This document concerns a DUF2007 domain-containing protein from Bacteria, the target, and a 66-residue minibinder made against it.

Target sequence: MRQKIKCTNCLNEIEMSSICPICDSENEVTYDKDKEWEVVYTTNNVIEAEMFAANIESAEIPVHVMSQIDSTRMFNVGDLAIVKIFVPYPFLIAASRIIKSIEDTDIEG

Starting binder sequence: SARAYLEALRPYAGLPGREILVINVVIDGEPHRIEVPMERDQELKLRFFRALRRNRVPVLIRRRRR

Predicted complex (target, then binder):
């Protein structure tokens, strides 16, 4: 169950998040390492997953990559992914933004 | 070490590919930038990325696609 906090900058009540979805300010967050991990991204490419995780970890966000080896192929319609990236739920917005910045790849290197 | 993996990746630097990883890292206080194709030697890249995470190396990796 996700908790709500008051953003220290804009004072709005938000779901606990290290980045306020309204004003983009940082907030202190707490989480239970054993119970509160959520999927931020799913892919069939383990190199992509580890690349995103390295960027996320560099931002000091806890991150875990789980590779599901599917010897029988799952029949879960709409979800054929084999690699999932997890972060504690208060870091979902921050981690998602990091991934999105990497996916904006039309930029000349 | 992360440096050893980075040096092992240098032969792939500048090679063509459908997808190019632009890797920026800071190792021993020195910035390094290398561009390598995604599809070449994937195991080496996995080991490199895992070493970067394990050692909390400052990193920014971007991707350029066709």
């Amino acid at each position: 169950m996700r908790q709500k906090i008051k953003c220290t900058n804009c004072l709005n009540e938000i779901e606990m998040s290290s980045i306020c979805p309204i004003c983009d300010s940082e907030n202190e967050v707490t989480y239970d390492k054993d119970k509160e991990w959520e999927v931020v991204y799913t892919t069939n490419n383990v190199i992509e997953a580890e690349m995103f995780a390295a960027n996320i970890e560099s931002a000091e966000i806890p991150v875990h990559v789980m590779s599901q080896i599917d010897s029988t192929r799952m029949f879960n319609v709409g979800d054929l992914a084999i690699v999932k990236i997890f972060v504690p739920y208060p870091f979902l917005i921050a981690a998602s933004r990091i991934i999105k910045s990497i996916e904006d790849t039309d930029i000349e290197g | 070490s992360a440096r050893a993996y980075l040096e092992a990746l240098r032969p792939y630097a500048g090679l063509p590919g459908r997808e190019i990883l632009v890797i920026n890292v800071v190792i021993d206080g020195e910035p390094h930038r290398i561009e390598v194709p995604m599809e070449r030697d994937q195991e080496l890249k996995l080991r490199f990325f895992r070493a970067l995470r394990r050692n909390r190396v400052p990193v920014l990796i971007r991707r350029r696609r066709r």

Every structure and every binding outcome described here is a computed estimate; none has been measured in a laboratory.

**Problem.** The starting design is the first running best. Its Leu21, on strand 1, makes only slight contact with the target's Ile47 and Met51. The change is L21A, which trims this side chain to a single methyl group. If the L21A variant were made, would it lose grip on the target?

**Solution.** No, its grip is predicted to stay about the same, and the running best stands. In the model, Ala21 no longer touches the target steadily, while the binder's Met38 moves its packing from the target's Ile47 to Met51. A likely reason is that Leu21 had little contact to lose, so shortening it costs little.

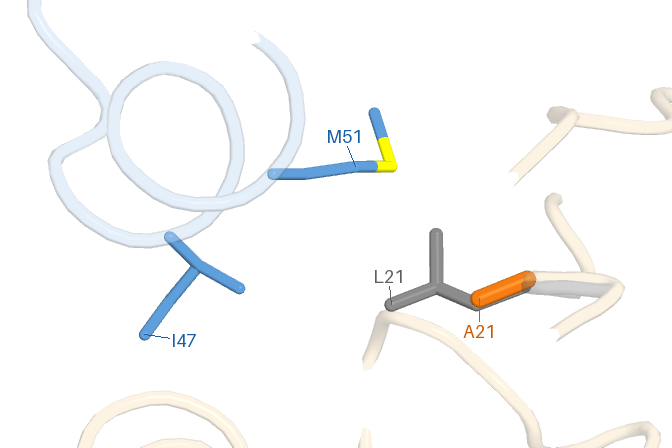
Close-up of L21A with the target's Ile47 and Met51; the old side chain is gray, the new one orange and the target's residues blue. Each close-up shows one of several predicted models, with close polar atoms joined by dashes; only those that persist from model to model count as bonds in the text.

**Problem.** Arg53, on helix 2 of the binder, is busy. It forms salt bridges with the target's Glu50 and Glu57, packs against Ala53, Ala54 and Glu57, and its side chain hydrogen-bonds to the backbone of the target's Val63. The change is R53N. Tell me whether R53N affects how the binder binds the target.

**Solution.** It seems to: predicted binding weakens, and the running best is kept. The variant has no confidently modelled interface, so there are no new contacts to read. Asparagine is shorter and carries no charge, so it cannot keep the two salt bridges. That loss may contribute, though the contacts alone cannot prove it.

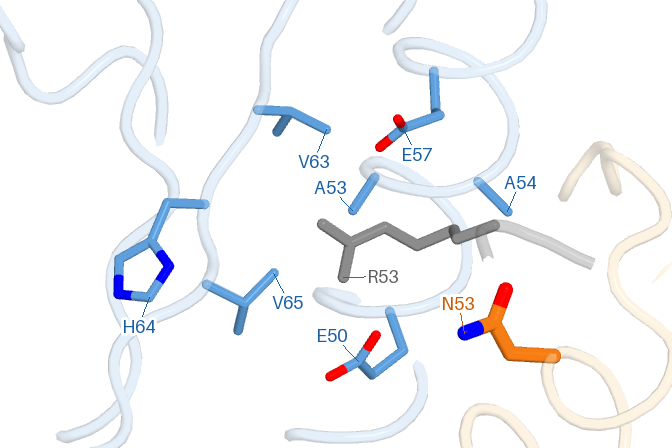
Close-up of R53N, laid onto the earlier design's pose, with the target's Glu50, Ala53, Ala54, Glu57, Val63, His64 and Val65.

**Problem.** Arg62 sits on strand 3, where it only brushes the target's Ile102 and Ile107. The change is R62T, which swaps a long, charged side chain for a short, neutral one. What's the effect of R62T on binding to the target?

**Solution.** Positive, by prediction. This design becomes the running best, and Thr62 is carried forward. The new side chain lightly touches the target's Met51, Ile102 and Thr105. The contacts remain slight, so they explain only part of the gain at most; perhaps a small, uncharged residue simply suits this partly nonpolar patch better than arginine does.

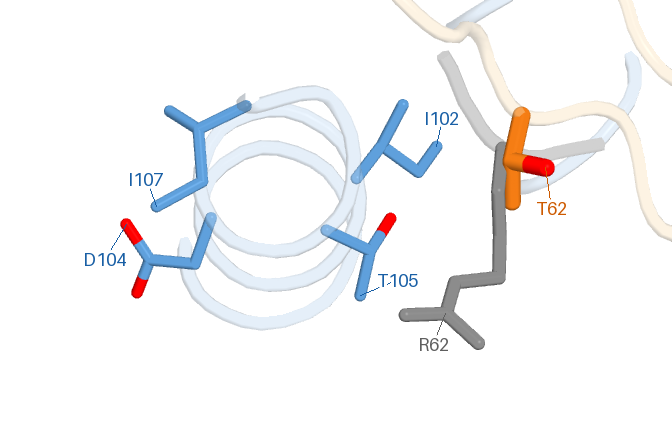
Close-up of R62T with the target's Ile102, Asp104, Thr105 and Ile107.

**Problem.** Val59, at strand 3 of the binder, packs against the target's Ala54 and Asn55, and its backbone hydrogen-bonds to Ser58. The change is V59E, which puts a negative charge where there was a small nonpolar side chain. Imagine a version of this binder that differs from the running best only by V59E. How would its affinity for the target compare?

**Solution.** Far lower affinity than the reference, according to the prediction, so Val59 stays. No confident interface is modelled for the variant. The probable cause is that a charged glutamate is a poor replacement for valine against the nonpolar surface of Ala54.

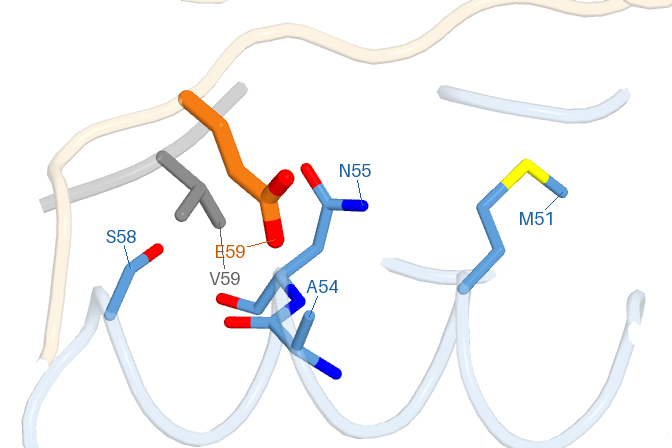
Close-up of V59E with the target's Met51, Ala54, Asn55 and Ser58.

**Problem.** Two changes come together here: I34L/N55E. Ile34 lies on strand 2 and Asn55 on helix 2 of the binder, and neither has steady contact with the target. Does the I34L/N55E variant represent an improvement in binding to the target?

**Solution.** Yes, a predicted improvement. Both changes are carried forward in the new running best. Leu34 and Glu55 still do not touch the target steadily. Elsewhere, the binder's Leu21 now packs on the target's Met51 and Arg64 on Gly109, while Met38 gives up Ile47. Any benefit is therefore probably indirect, and nothing here shows which of the two changes matters.

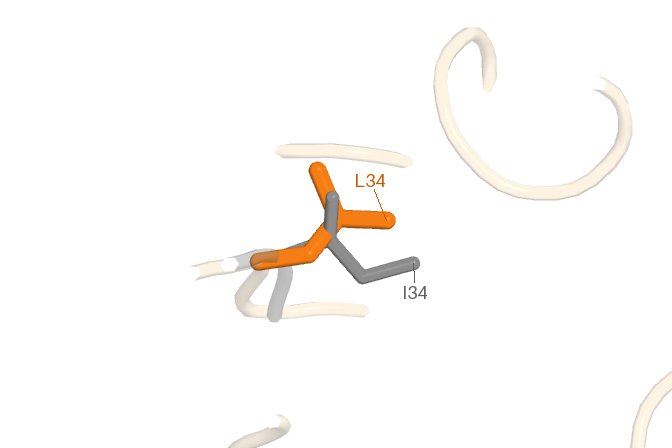
Close-up of I34L; no target residue is close enough to be drawn.

**Problem.** Another pair: L46W/V57R. Leu46, on helix 2, packs against the target's Val46, Ile47 and Glu50. Val57, in a loop, just grazes Ser58. The first change enlarges a nonpolar side chain, and the second introduces a positive charge. Describe the change in predicted affinity resulting from L46W/V57R.

**Solution.** Predicted affinity falls, and neither change is kept. Trp46 still packs on the target's Ile47 and Glu50 but loses Val46, and Arg57 touches Ser58 no more firmly than valine did. Leu21 also loses Met51, and Val59 loses its packing on Asn55 and Ser58. Tryptophan's extra bulk may disturb a good fit, but with two changes made at once the blame cannot be assigned.

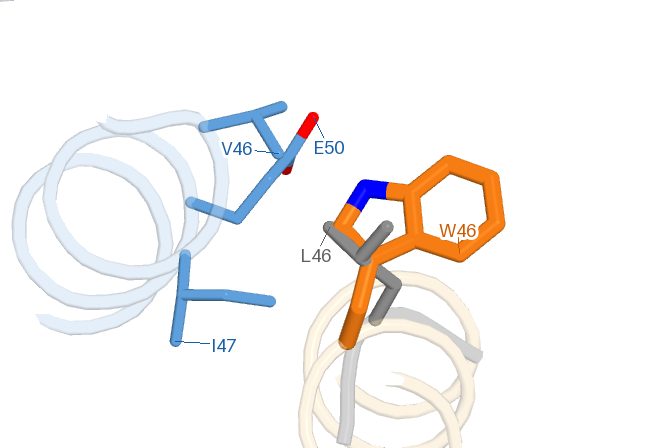
Close-up of L46W with the target's Val46, Ile47 and Glu50.

**Problem.** Return to the binder's Arg53, which still bridges the target's Glu50 and Glu57, packs on Ala53, Ala54 and Glu57, and reaches the backbone of Val63. The change is R53W, from a flexible charged side chain to a large, neutral, aromatic one. If the R53W variant were made, would it lose grip on the target?

**Solution.** Yes, its grip is predicted to loosen greatly, so Arg53 remains. The variant gives no confident picture of the interface. Tryptophan cannot form the salt bridges, and its rigid bulk may also be hard to accommodate here. The second of these seems a plausible inference, but no contacts are available to test it.

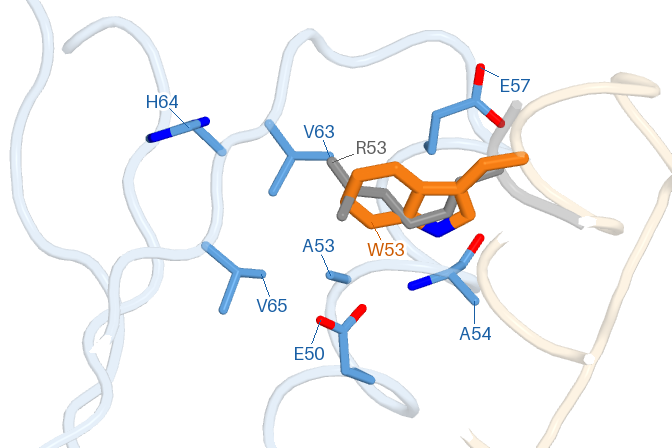
Close-up of R53W with the target's Glu50, Ala53, Ala54, Glu57, Val63, His64 and Val65.

**Problem.** Phe49, on helix 2, packs against the target's Glu50 and Met51. The change is F49W, which exchanges one aromatic side chain for a larger one that can also hydrogen-bond. Tell me whether F49W affects how the binder binds the target.

**Solution.** It doesn't appear to: predicted binding is about the same, and Phe49 is retained. Trp49 keeps both contacts, adds packing on the target's Ile47, and hydrogen-bonds to that residue's backbone. Meanwhile, the binder's Arg63 loses its packing on Glu48, and Arg64 loses Gly109. The gains and losses may roughly cancel.

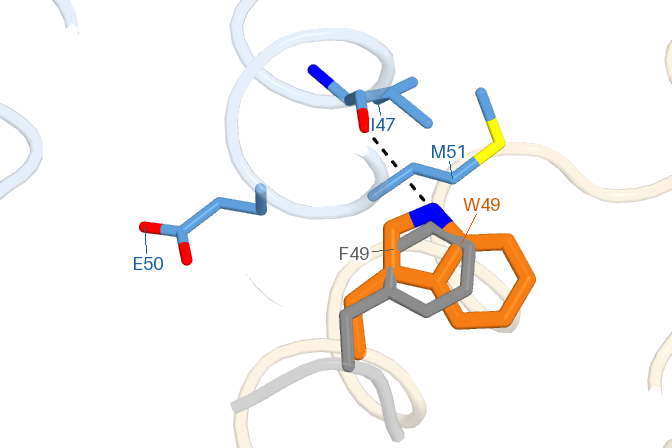
Close-up of F49W with the target's Ile47, Glu50 and Met51.

**Problem.** Arg63, on strand 3 of the binder, packs on the target's Glu48 and Met51 and forms a salt bridge with Glu48. The change is R63E, which reverses the charge. What's the effect of R63E on binding to the target?

**Solution.** Negative, and strongly so by prediction; Arg63 stays. No confident interface is modelled. The likely reason is electrostatic: glutamate would face the target's own Glu48, replacing an attraction with a repulsion.

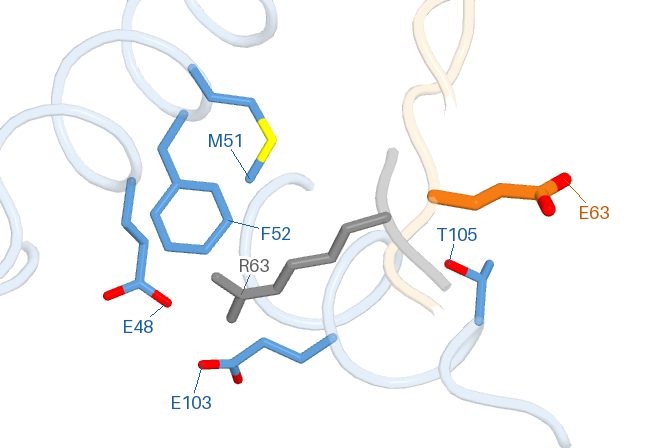
Close-up of R63E with the target's Glu48, Met51, Phe52, Glu103 and Thr105.

**Problem.** Consider Phe49 again, packed on the target's Glu50 and Met51. This time the change is F49H, to a smaller and more polar ring. Imagine a version of this binder that differs from the running best only by F49H. How would its affinity for the target compare?

**Solution.** Much lower affinity than the reference, the prediction says, and phenylalanine is kept. The variant has no confident pose to inspect. Histidine is probably too polar to replace phenylalanine beside the nonpolar Met51. Tryptophan, which is large and mostly nonpolar, held its own at this position.

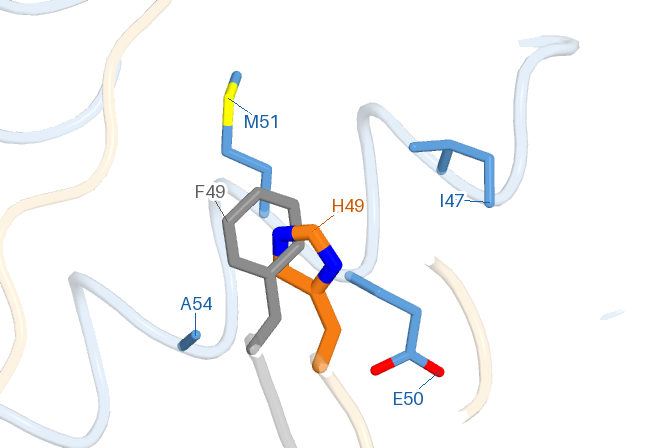
Close-up of F49H with the target's Ile47, Glu50, Met51 and Ala54.

**Problem.** Val26 is on strand 1 of the binder and has no steady contact with the target. The change is V26T, which keeps a similar size but adds a hydroxyl group. Does the V26T variant represent an improvement in binding to the target?

**Solution.** No; predicted binding is neither clearly better nor worse, so the running best is unchanged. Thr26 does not contact the target steadily either. The binder's Arg53 loses its salt bridge with the target's Glu57, yet the estimate hardly moves. A mild change away from the interface would be expected to have little effect.

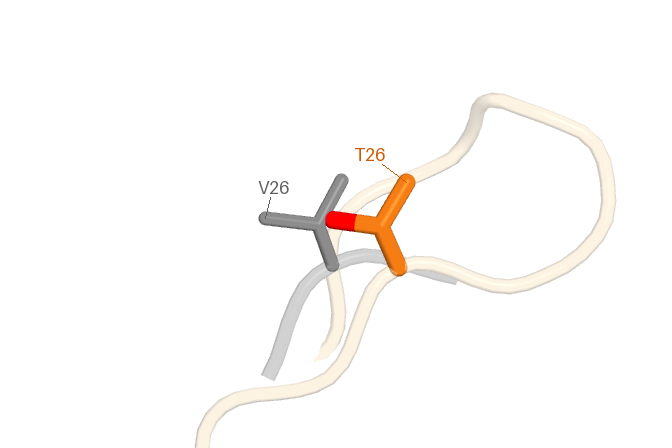
Close-up of V26T; no target residue is close enough to be drawn.

**Problem.** The change R53N returns, now in a running best that also carries Thr62, Leu34 and Glu55. Arg53 has the same partners as before: the target's Glu50 and Glu57 through salt bridges, Ala53, Ala54 and Glu57 through packing, and the backbone of Val63 through a hydrogen bond. Describe the change in predicted affinity resulting from R53N.

**Solution.** Predicted affinity falls sharply, a larger drop than in the earlier background, and the change is again discarded. Once more there is no confident interface to examine. Asparagine still lacks the charge and length to replace arginine's contacts, but the contacts do not explain why the penalty grows.

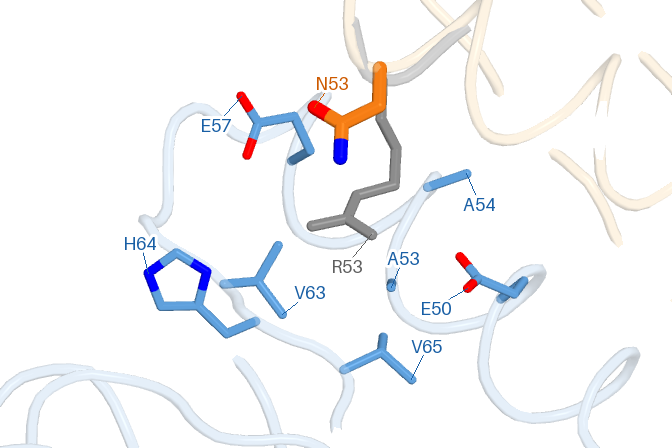
Close-up of R53N with the target's Glu50, Ala53, Ala54, Glu57, Val63, His64 and Val65.

**Problem.** Arg63 pairs with the target's Glu48 and also packs on Met51. The change is R63H, to a shorter side chain that is often uncharged. If the R63H variant were made, would it lose grip on the target?

**Solution.** Yes, its grip is expected to loosen a great deal, and Arg63 is kept. The model offers no confident contacts for His63. Histidine probably cannot match arginine's reach and dependable positive charge opposite Glu48. This fits the result for glutamate at the same position.

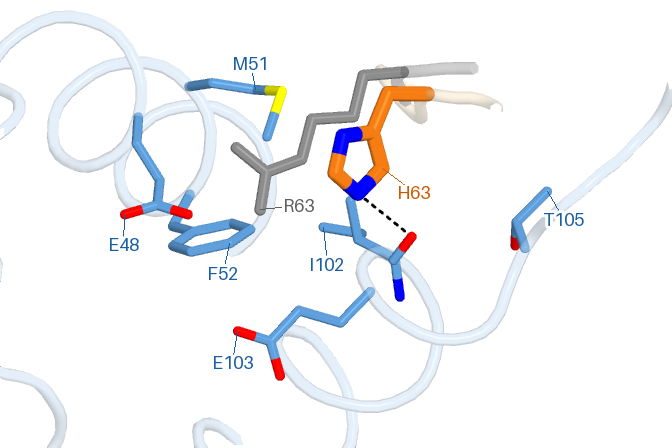
Close-up of R63H with the target's Glu48, Met51, Phe52, Ile102, Glu103 and Thr105.

**Problem.** Arg53 still holds its salt bridges to the target's Glu50 and Glu57, its packing on Ala53, Ala54 and Glu57, and its hydrogen bond to the backbone of Val63. The change is R53T, to a small, neutral side chain with a hydroxyl group. Tell me whether R53T affects how the binder binds the target.

**Solution.** It seems to: predicted binding improves, and Thr53 joins the running best. Its side chain hydrogen-bonds to the backbone of the target's Ala54 and packs on Glu57. Phe49 gains packing on Ile47 and Arg56 on Glu57, while Leu21 loses Met51. These new contacts may compensate for the lost salt bridges. Charge is evidently not essential here, yet the contacts do not show why threonine succeeds where neutral asparagine does not.

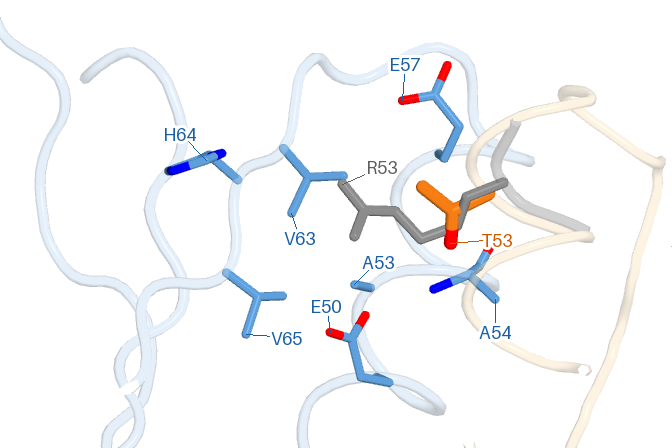
Close-up of R53T with the target's Glu50, Ala53, Ala54, Glu57, Val63, His64 and Val65.

**Problem.** Two changes on strand 3 are combined: L60Y/T62D. The binder's Leu60 lightly touches the target's Asn55, and Thr62 packs on Thr105. What's the effect of L60Y/T62D on binding to the target?

**Solution.** Negative, with a large predicted loss; both original residues stay. No confident pose is available. Aspartate would bring a negative charge close to the target's acidic Asp106, which is one possible reason. The larger tyrosine could also be responsible, and the pair does not separate them.

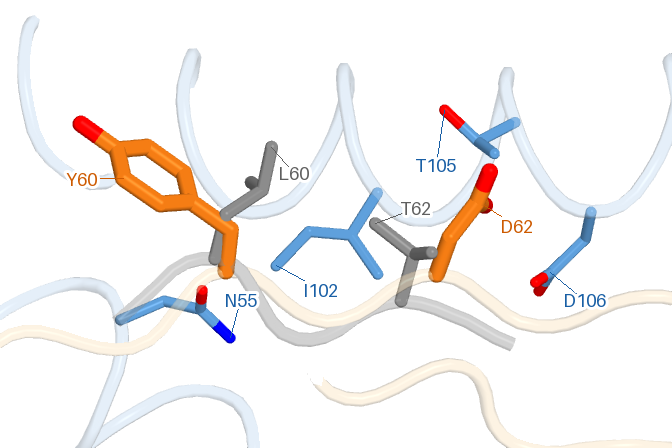
Close-up of L60Y/T62D, laid onto the earlier design's pose, with the target's Asn55, Ile102, Thr105 and Asp106.

**Problem.** The next pair is F49V/V59F. Phe49 packs on the target's Ile47, Glu50 and Met51. Val59 packs on Ala54, Asn55 and Ser58, and its backbone hydrogen-bonds to Ser58. One position shrinks while the other grows. Imagine a version of this binder that differs from the running best only by F49V/V59F. How would its affinity for the target compare?

**Solution.** Far lower affinity than the reference, by prediction, so neither change is carried forward. The variant has no confident interface. Valine offers less surface than phenylalanine, and phenylalanine may be too large in valine's place. Either or both could matter.

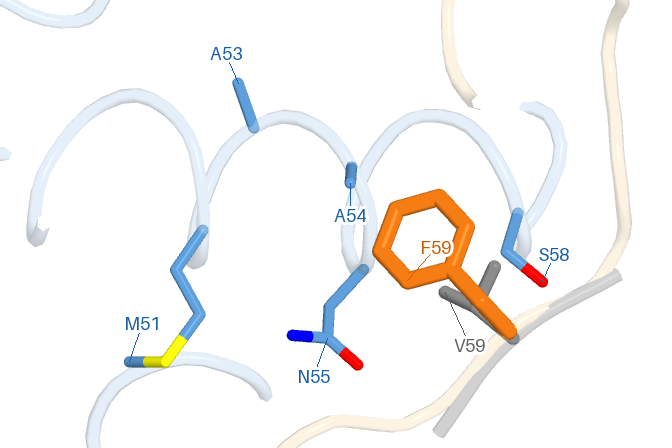
Close-up of V59F, laid onto the earlier design's pose, with the target's Met51, Ala53, Ala54, Asn55 and Ser58.

**Problem.** Lys45, on helix 2 of the binder, has no steady contact with the target. The change is K45I, from a long charged side chain to a nonpolar one. Does the K45I variant represent an improvement in binding to the target?

**Solution.** Yes, a predicted improvement, and Ile45 is carried forward. It now lightly touches the target's Ile47. Two nonpolar side chains meeting is favorable chemistry, though so slight a contact may not account for the whole gain.

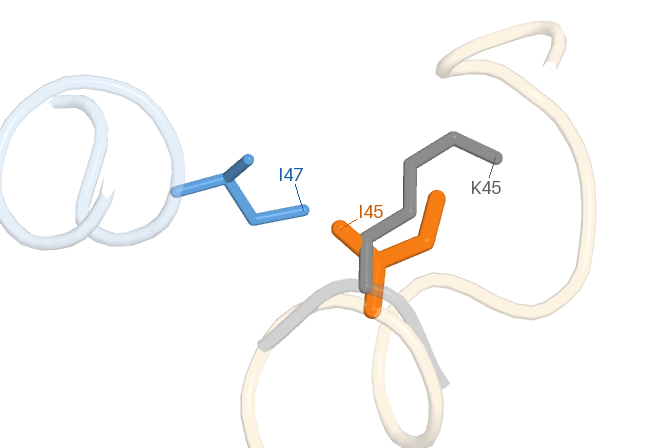
Close-up of K45I with the target's Ile47.

This last running best is the overall best design. It carries R62T, I34L/N55E, R53T and K45I, and is predicted to bind far better than the starting design.

Best binder sequence: SARAYLEALRPYAGLPGREILVINVVIDGEPHRLEVPMERDQELILRFFRALTRERVPVLITRRRR

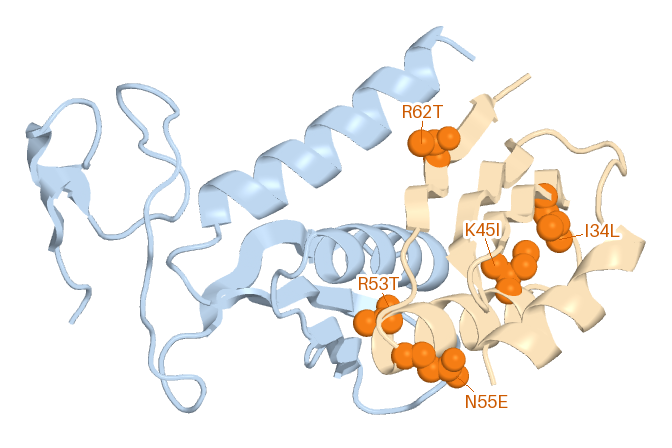
The whole final complex, with the target pale blue, the binder pale orange, and the side chains that differ from the start shown as orange spheres.

What does this target want from a binder? The predictions favor a helix and a neighboring strand that together match a surface of mixed character, with nonpolar residues set among acidic ones.

On the helix, position 49 needs a large aromatic side chain against the target's Ile47, Glu50 and Met51: phenylalanine and tryptophan score alike, and histidine does badly. Leu46 covers Val46, Ile47 and Glu50; tryptophan there did worse, but only alongside V57R. Ile45 is favored over lysine near Ile47. Position 53 is particular: threonine is preferred to arginine, while asparagine and tryptophan are disfavored. Arg50 and Arg56 form salt bridges with Glu50 and Glu57, although neither was varied.

On the strand, position 63 calls for arginine, which pairs with Glu48 and, in the best design, Asp106. Position 59 suits a small nonpolar residue. Glutamate fails there, and phenylalanine failed only in company with F49V. Threonine is favored over arginine at position 62, while aspartate is doubtful, having been tried only with L60Y.

Above all, the predictions advise against placing negative charge opposite the target's acidic residues, or polar groups where nonpolar packing is needed. Positions away from the interface deserve attention too: I34L/N55E helped as a pair without touching the target, whereas V26T made little difference.